# Ranking antibody variants against a MarR family regulator

The target is a MarR family transcriptional regulator from Actinomycetes: MNAHDDGAPRQPFDALAILRDAGHPVDMLTERQRQVFAGLTRPEVELLNSIKSRLDAAADEVEGHDLKLV

The starting antibody Fv, numbered sequentially along each chain: VH: QVQLVQSGAEVKKPGASVKVSCKASGYTITDDAMNWMRQAPGQGLEWMGWIYELFGLTTYADKFQGRVTFTLDTSISTAYMELSRLRSDDTAVYYCARPEKSNSPYLAYWGQGTLVTVSS VL: DVVMTQSPLSLPVTLGQPASISCRSSQSVLNDDGYYFLHWYLQKPGQSPQLLIYLAKNRASGVPDRFSGSGSGTDFTLKISRVEAEDVGVYYCMQTIQMPFTFGQGTKLEIK

Predicted structure:
Amino acid sequence: MNAHDDGAPRQPFDALAILRDAGHPVDMLTERQRQVFAGLTRPEVELLNSIKSRLDAAADEVEGHDLKLV
Amino acid sequence: QVQLVQSGAEVKKPGASVKVSCKASGYTITDDAMNWMRQAPGQGLEWMGWIYELFGLTTYADKFQGRVTFTLDTSISTAYMELSRLRSDDTAVYYCARPEKSNSPYLAYWGQGTLVTVSS
Amino acid sequence: DVVMTQSPLSLPVTLGQPASISCRSSQSVLNDDGYYFLHWYLQKPGQSPQLLIYLAKNRASGVPDRFSGSGSGTDFTLKISRVEAEDVGVYYCMQTIQMPFTFGQGTKLEIK
């Protein structure tokens, strides 16, 4: 049995990088906390990022702190 | 403009508690990574911990574990630090501070400081 | 804990002359992306700390060009090319690579 033959290596899912890119303070976590968040599934990461996006949009309507202030 | 405005100076007796507020101006606190520091008179700066409620995380430096509590009240854009069982060596100026962006690992905006004096 | 050691602790400087402040960390402050999580603050008399340099070498908004940061590994330097009267205060380095986040002891810059 061949594991696969579409051939292309796939980028490993990197939960911490995706969380960092969405604006979460992953670099301020302890090593143990980082290990927990590194183990999140794609749906879990997407949920956190969706919530943050919605909170950031709400802050922008009232003079947001991360996206705004000009 | 981003501003953090802290509550006024406090004088407390040993064994009491103090609750310092830090109100955001120019934006609304929703998911900030809010940090707390203190500075004893004539001494350097000491990090006490941080709060990021979206992750459900509050992290305290070991020295303060069990005596300090950080909270946020987003309805009034205010962060709080409560320190209990005060001792004379808790006399310090207490600061709130946040990064410019939630994911930045450096503190760009600082409150003006709150002097807490603990004396018998 | 990561211990941050500054030198000198007291720095009298003549107006217009250069100044240099050293900060040494007890372990590396380099993150996985190649950035040094080492920052410099100035606390002017009676004021809150203000950010000068972030990530070892980047000037914060509004900070004059006479301030520069450099270093790598565990050794970092803040330089002021020509000291001005408004530069008086206490300078702190801070690491944010590992909790608890820690500051150096401070360097008090005075005009002599």

Nothing here has been tested at the bench, so all structures and effects on binding are computed predictions.

## Heavy-chain Asp31Thr

The starting design has no reliable pose, so what happens when heavy-chain Asp31 becomes threonine?

The edit is predicted to be highly beneficial, and this mutant becomes the working design, the basis for comparison until another outranks it. Thr31 rests against target Lys52 and Leu55 and hydrogen-bonds to Asp56, whose negative charge probably repels the original aspartate.

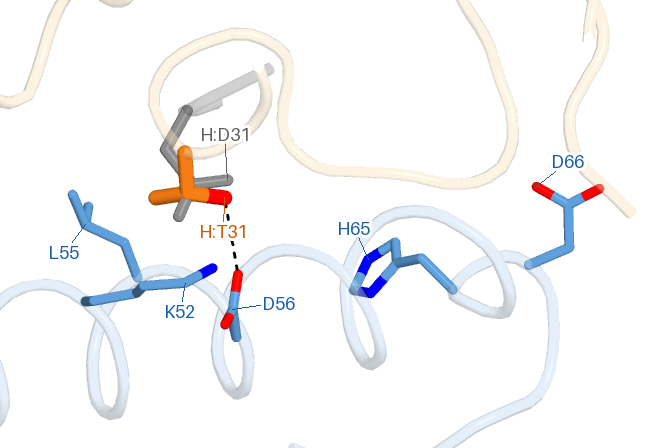
Heavy-chain Asp31Thr, old side chain gray and new orange, with target Lys52, Leu55 and Asp56 in blue. The close-ups each come from a single predicted structure, whose polar contacts are dashed; the discussion ignores those that don't recur across predictions.

## Heavy-chain Thr31Tyr

What if tyrosine takes that threonine's place against target Lys52, Leu55 and Asp56?

A weaker binder is expected. Tyr31 reaches the same residues and keeps the hydrogen bond, but the pose shifts, suggesting that the ring is too bulky here.

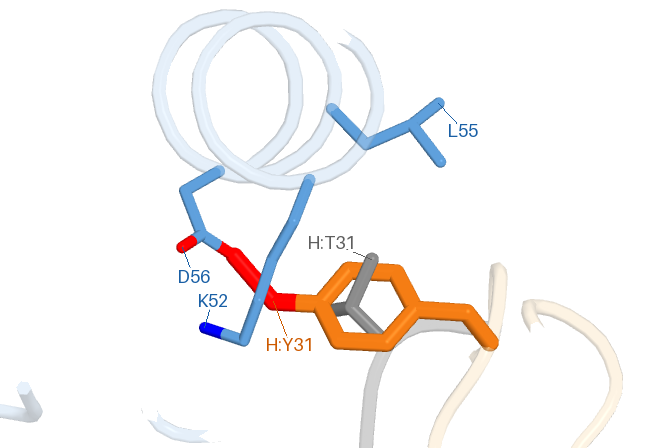
Heavy-chain Thr31Tyr with target Lys52, Leu55 and Asp56.

## Heavy-chain Asn103His

Heavy-chain Asn103 hydrogen-bonds to the target backbone at Arg20 and Gly23. How does histidine compare?

It is predicted to be deleterious. The Gly23 contacts survive, but the bond to Arg20 disappears, probably because it depends on the geometry of asparagine's amide.

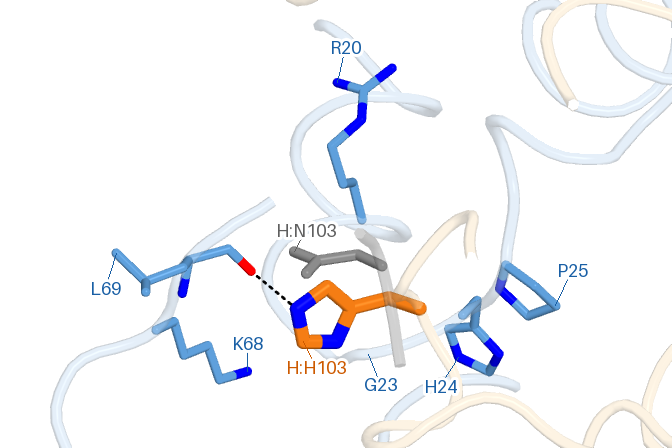
Heavy-chain Asn103His with target Arg20 and Gly23.

## Light-chain Met99Trp

What does tryptophan do in place of light-chain Met99, which lies against target Thr30?

The edit is predicted to be neutral and is not kept. Trp99 retains that contact and adds a hydrogen bond to the backbone of target Met28, with no evident payoff.

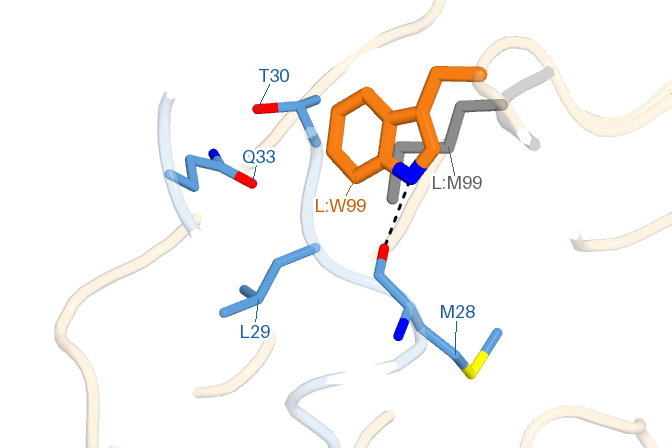
Light-chain Met99Trp with target Met28 and Thr30.

## Heavy-chain Tyr52Phe

Heavy-chain Tyr52 touches target His24 and Pro25 and hydrogen-bonds to the histidine. What if it becomes phenylalanine?

This mutant is expected to be a far weaker binder, and it cannot be placed reliably on the target. Only the hydroxyl is removed, so its bond to His24 appears important.

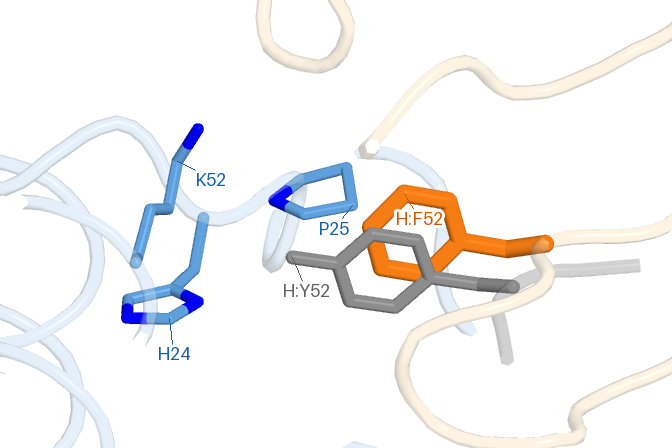
Heavy-chain Tyr52Phe with target His24 and Pro25.

## Heavy-chain Phe55Tyr

Heavy-chain Phe55 sits among target Leu19, His24, Leu29, Phe37 and Leu48. How does tyrosine fare there?

It is predicted to be severely deleterious, leaving no dependable pose. This largely nonpolar pocket probably accommodates a hydroxyl poorly.

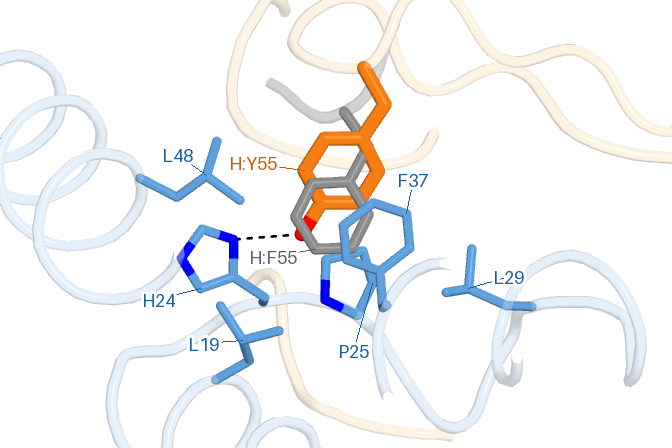
Heavy-chain Phe55Tyr with target Leu19, His24, Leu29, Phe37 and Leu48.

## Heavy-chain Ala33Leu

What follows when heavy-chain Ala33, in contact with target Pro25, grows into leucine?

A much weaker binder is expected. No trustworthy pose is available to explain why, though there may be room for little more than a methyl group.

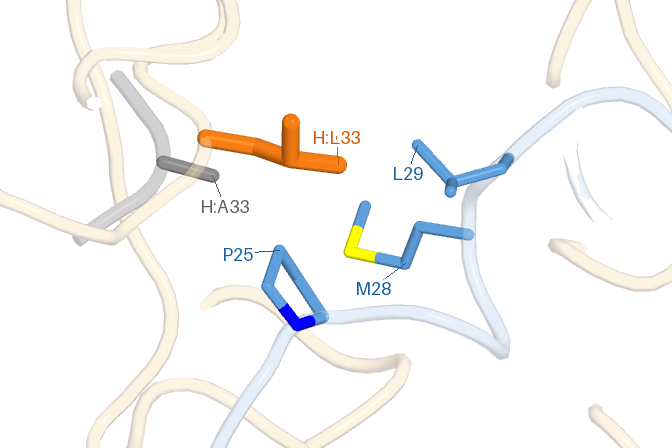
Heavy-chain Ala33Leu with target Pro25, Met28 and Leu29.

## Heavy-chain Thr28Ser, Thr31Arg and Glu53Leu

Heavy-chain Thr28 hydrogen-bonds to the backbone of target Leu55, Thr31 meets the same helix, and Glu53 has no lasting partner. What do serine, arginine and leucine bring?

Together they are predicted to be deleterious. Arg31 forms a salt bridge with target Asp56 but leaves Leu55. Heavy-chain Ser28 only grazes target Ala59, and Leu53 finds no partner. The lost contacts may outweigh the bridge, but no single edit can be blamed.

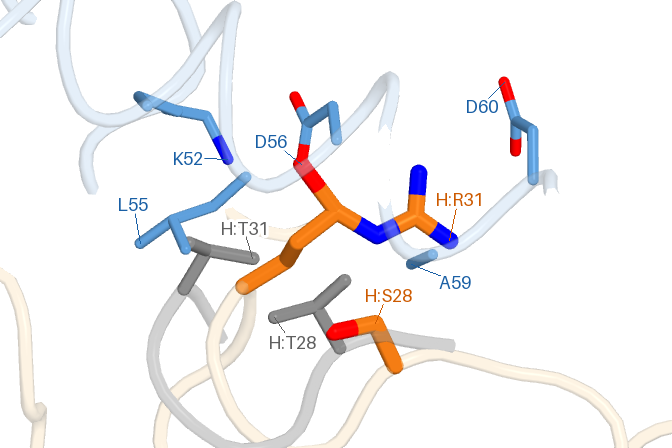
Heavy-chain Thr31Arg and Thr28Ser with target Lys52, Leu55, Asp56 and Ala59.

## Heavy-chain Ser102Thr, Asn103Ser and Pro105Asn

Heavy-chain Ser102 hydrogen-bonds to target Gly23 and Lys52, Asn103 bonds to target Arg20 and Gly23, and Pro105 skims target Asp27. What if they become threonine, serine and asparagine?

The mutant is expected to be a weaker binder. Thr102 and Asn105 make only glancing contacts and Ser103 no steady ones. Losing those hydrogen bonds is the likely cost of the combination.

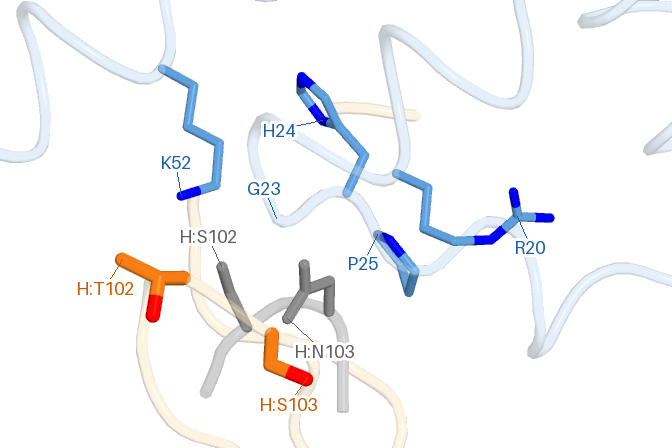
Heavy-chain Asn103Ser and Ser102Thr with target Arg20, Gly23 and Lys52.

## Heavy-chain Thr28Phe

How does phenylalanine compare with heavy-chain Thr28, which hydrogen-bonds to the backbone of target Leu55?

The predicted effect is neutral, so threonine stays. The ring lies along target Leu55, Ala58 and Ala59, and this nonpolar contact may offset the lost bond.

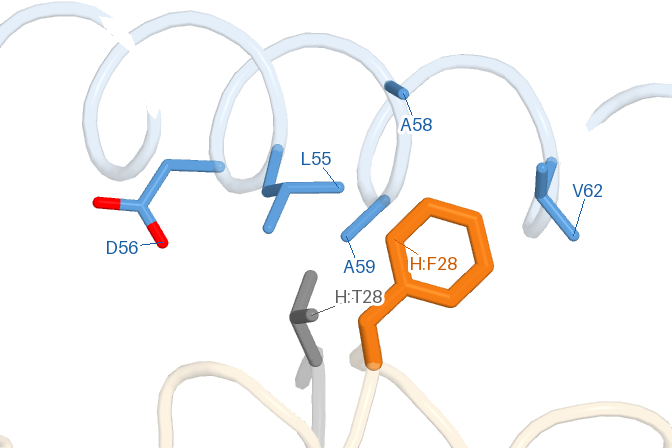
Heavy-chain Thr28Phe with target Leu55, Ala58 and Ala59.

## Heavy-chain Asp32Tyr

Heavy-chain Asp32 makes no consistent contact with the target. What does tyrosine change?

The edit is predicted to be beneficial and joins the working design. Tyr32 hydrogen-bonds to target Glu63, which plausibly suits a long, neutral donor better than a short acid.

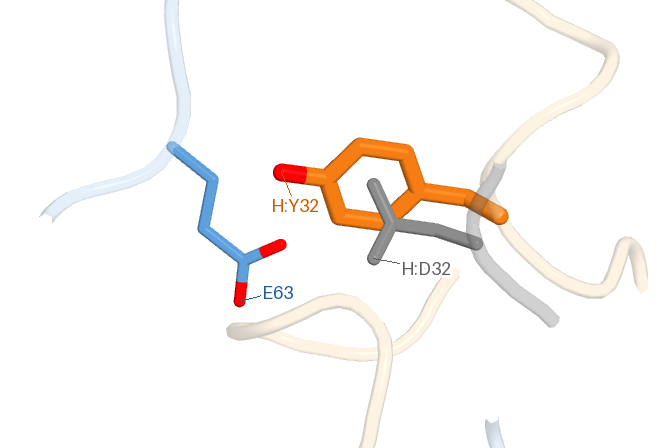
Heavy-chain Asp32Tyr with target Glu63.

## Heavy-chain Ser102Thr

Heavy-chain Ser102 now hydrogen-bonds to target Gly23, Lys52 and Glu63. What does threonine do on its own?

It is predicted to be strongly deleterious. Thr102 keeps the first two partners but loses Glu63, and heavy-chain Thr31 parts from target Lys52 and Asp56. The added methyl may disturb how both loops sit.

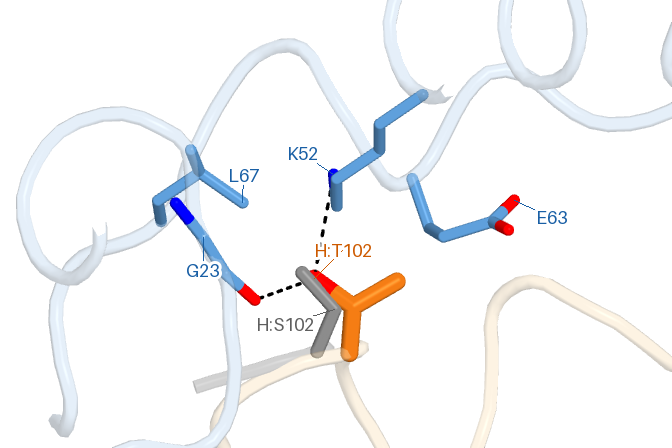
Heavy-chain Ser102Thr with target Gly23, Lys52 and Glu63.

## Heavy-chain Thr28Asn and Thr30Ile, light-chain Asp33Arg

Heavy-chain Thr28 bonds to the backbone of target Leu55, which Thr30 just brushes, while light-chain Asp33 grazes target Arg20. How do asparagine, isoleucine and arginine fare?

A stronger binder is expected, and all three enter the working design. Asn28 gives up the hydrogen bond, but Ile30 settles against target Leu55. Light-chain Arg33 forms a salt bridge with target Asp27, despite lying against the target's positive Arg20. Either gain could be responsible, as the edits are not tested separately.

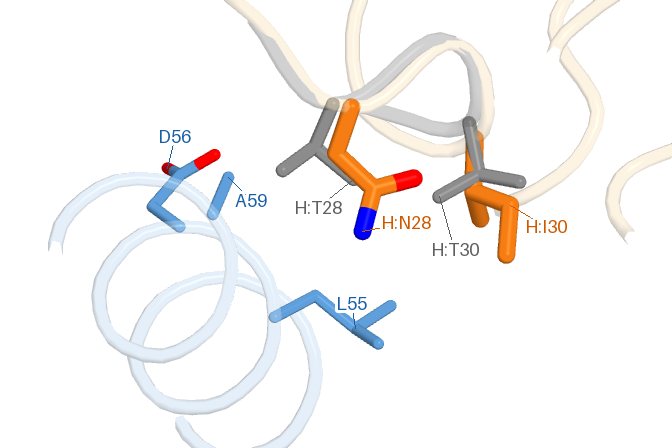
Heavy-chain Thr28Asn and Thr30Ile with target Leu55, Asp56 and Ala59.

## Light-chain Asp32Tyr

What if light-chain Asp32, which has no regular target partner, becomes tyrosine?

The mutant is expected to bind about equally well, and aspartate stays. Tyr32 hydrogen-bonds to target Arg20 and Asp27, perhaps merely replacing their bonds to water.

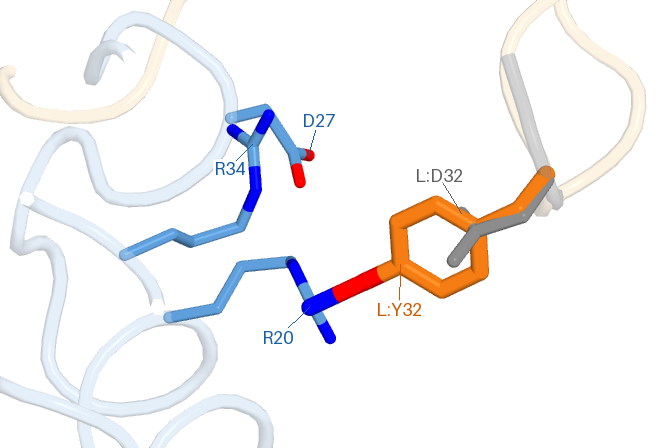
Light-chain Asp32Tyr with target Arg20 and Asp27.

## Heavy-chain Leu54His

Heavy-chain Leu54 nestles against target His24, Ile51 and Lys52. What is the effect of histidine?

It is predicted to be deleterious. His54 gains a hydrogen bond to the backbone of target Leu48 but loses touch with His24, suggesting that a nonpolar side chain fits better.

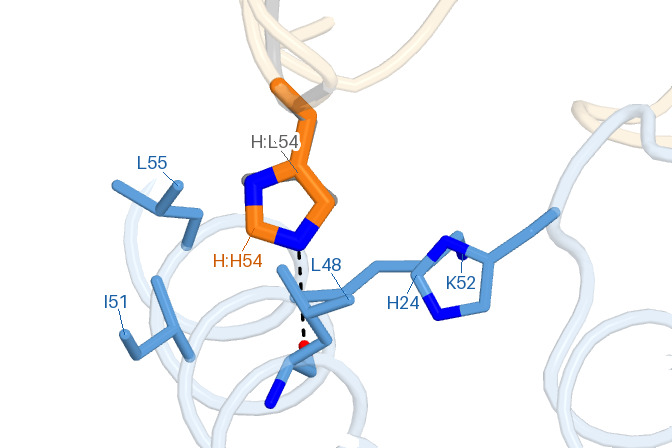
Heavy-chain Leu54His with target His24, Leu48, Ile51 and Lys52.

## Heavy-chain Phe55Leu

How does leucine serve in the target pocket occupied by heavy-chain Phe55?

This mutant is expected to be a weaker binder. The new side chain touches target His24, Phe37 and Leu48 but misses Leu19 and Leu29, so it probably underfills the pocket.

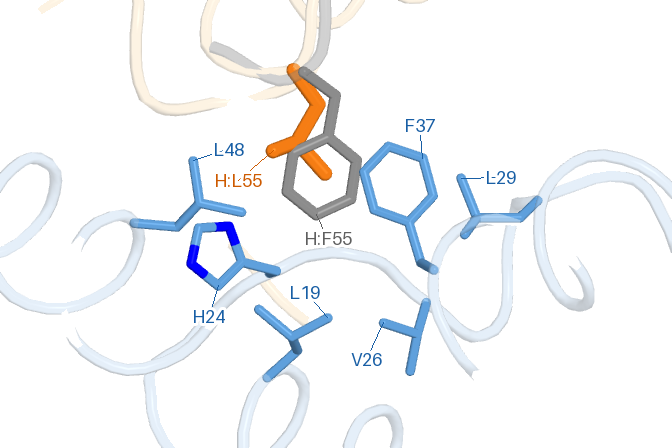
Heavy-chain Phe55Leu with target Leu19, His24, Leu29, Phe37 and Leu48.

## Heavy-chain Tyr52Leu, Leu57Gln and Asn103Ser

Heavy-chain Tyr52 bonds to target His24, Leu57 leans on target Gln33 and Phe37, and Asn103 bonds to target Arg20 and Gly23. What comes of leucine, glutamine and serine?

The set is predicted to be highly deleterious. Gln57 hydrogen-bonds to target Gln33 but leaves Phe37, and the bonds to target His24 and Arg20 vanish. Those two losses echo the single mutants and probably both contribute.

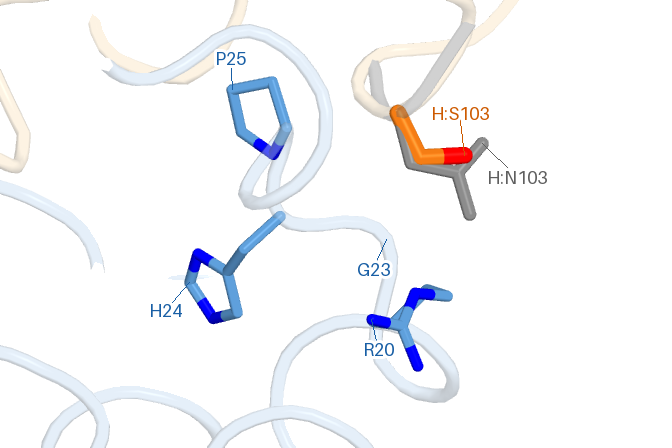
Heavy-chain Asn103Ser with target Arg20 and Gly23.

## Heavy-chain Tyr52Lys, Phe55Tyr and Leu57Ile

Heavy-chain Tyr52, Phe55 and Leu57 cover target His24, Pro25, Gln33 and the nonpolar pocket. What if they become lysine, tyrosine and isoleucine?

A far weaker binder is expected. Lys52 bonds to the backbone of target Met28, while Tyr55 takes over the bond to target His24 but loses Leu19 and Leu29. Heavy-chain Ile57 no longer reaches target Phe37. Poorer nonpolar packing is a plausible cause, though each edit's share is unknown.

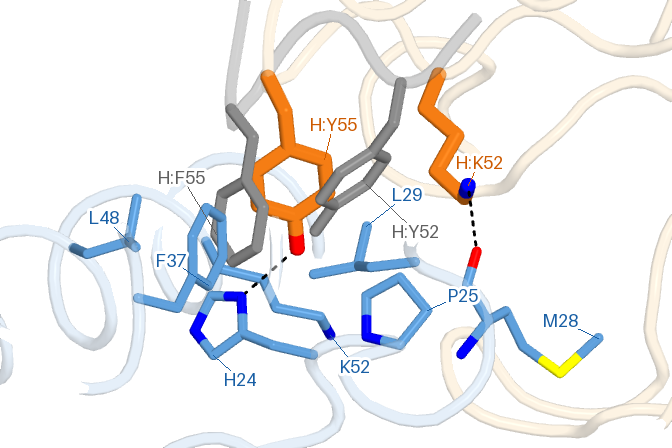
Heavy-chain Phe55Tyr and Tyr52Lys with target His24, Met28, Leu29 and Phe37.

## What do the predictions favor?

The top-ranked design carries heavy-chain Thr28Asn, Thr30Ile, Asp31Thr and Asp32Tyr with light-chain Asp33Arg, and is expected to be a far stronger binder than the start.

Its sequence: VH: QVQLVQSGAEVKKPGASVKVSCKASGYNIITYAMNWMRQAPGQGLEWMGWIYELFGLTTYADKFQGRVTFTLDTSISTAYMELSRLRSDDTAVYYCARPEKSNSPYLAYWGQGTLVTVSS VL: DVVMTQSPLSLPVTLGQPASISCRSSQSVLNDRGYYFLHWYLQKPGQSPQLLIYLAKNRASGVPDRFSGSGSGTDFTLKISRVEAEDVGVYYCMQTIQMPFTFGQGTKLEIK

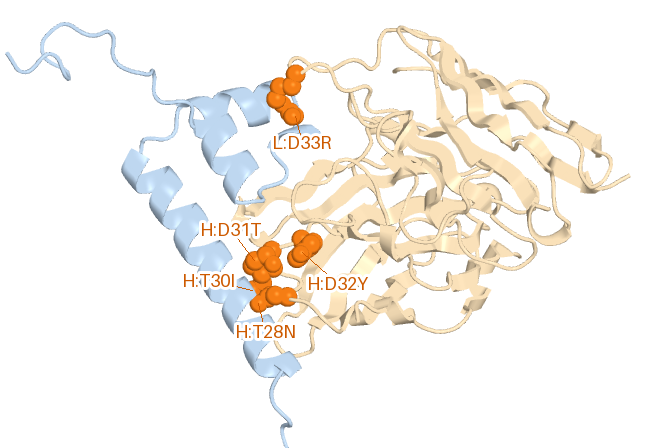
The final complex, target pale blue and binder pale orange, with side chains that differ from the start as orange spheres.

The predictions favor a nonpolar core built on CDR-H2. Heavy-chain Phe55 fills the pocket, supported by Trp50, Leu54 and Leu57, while Tyr52 offers its hydroxyl to target His24. In CDR-H3, they favor compact polar residues, Ser102 and Asn103, that hydrogen-bond to the target backbone.

Along the target helix bearing Leu55 and Asp56, they favor threonine at heavy-chain position 31 and tyrosine at 32 over aspartates, although the tyrosine's bond to target Glu63 is not among the final contacts. Nonpolar heavy-chain Ile30 and positive light-chain Arg33 are supported only as a set with heavy-chain Asn28.

The heavy-chain changes to avoid are extra bulk at 31, 33 or 102, polar groups at 54 or 55, a smaller residue at 55, and removal of the Tyr52 hydroxyl or Asn103 amide. An added hydrogen bond does not by itself ensure stronger predicted binding.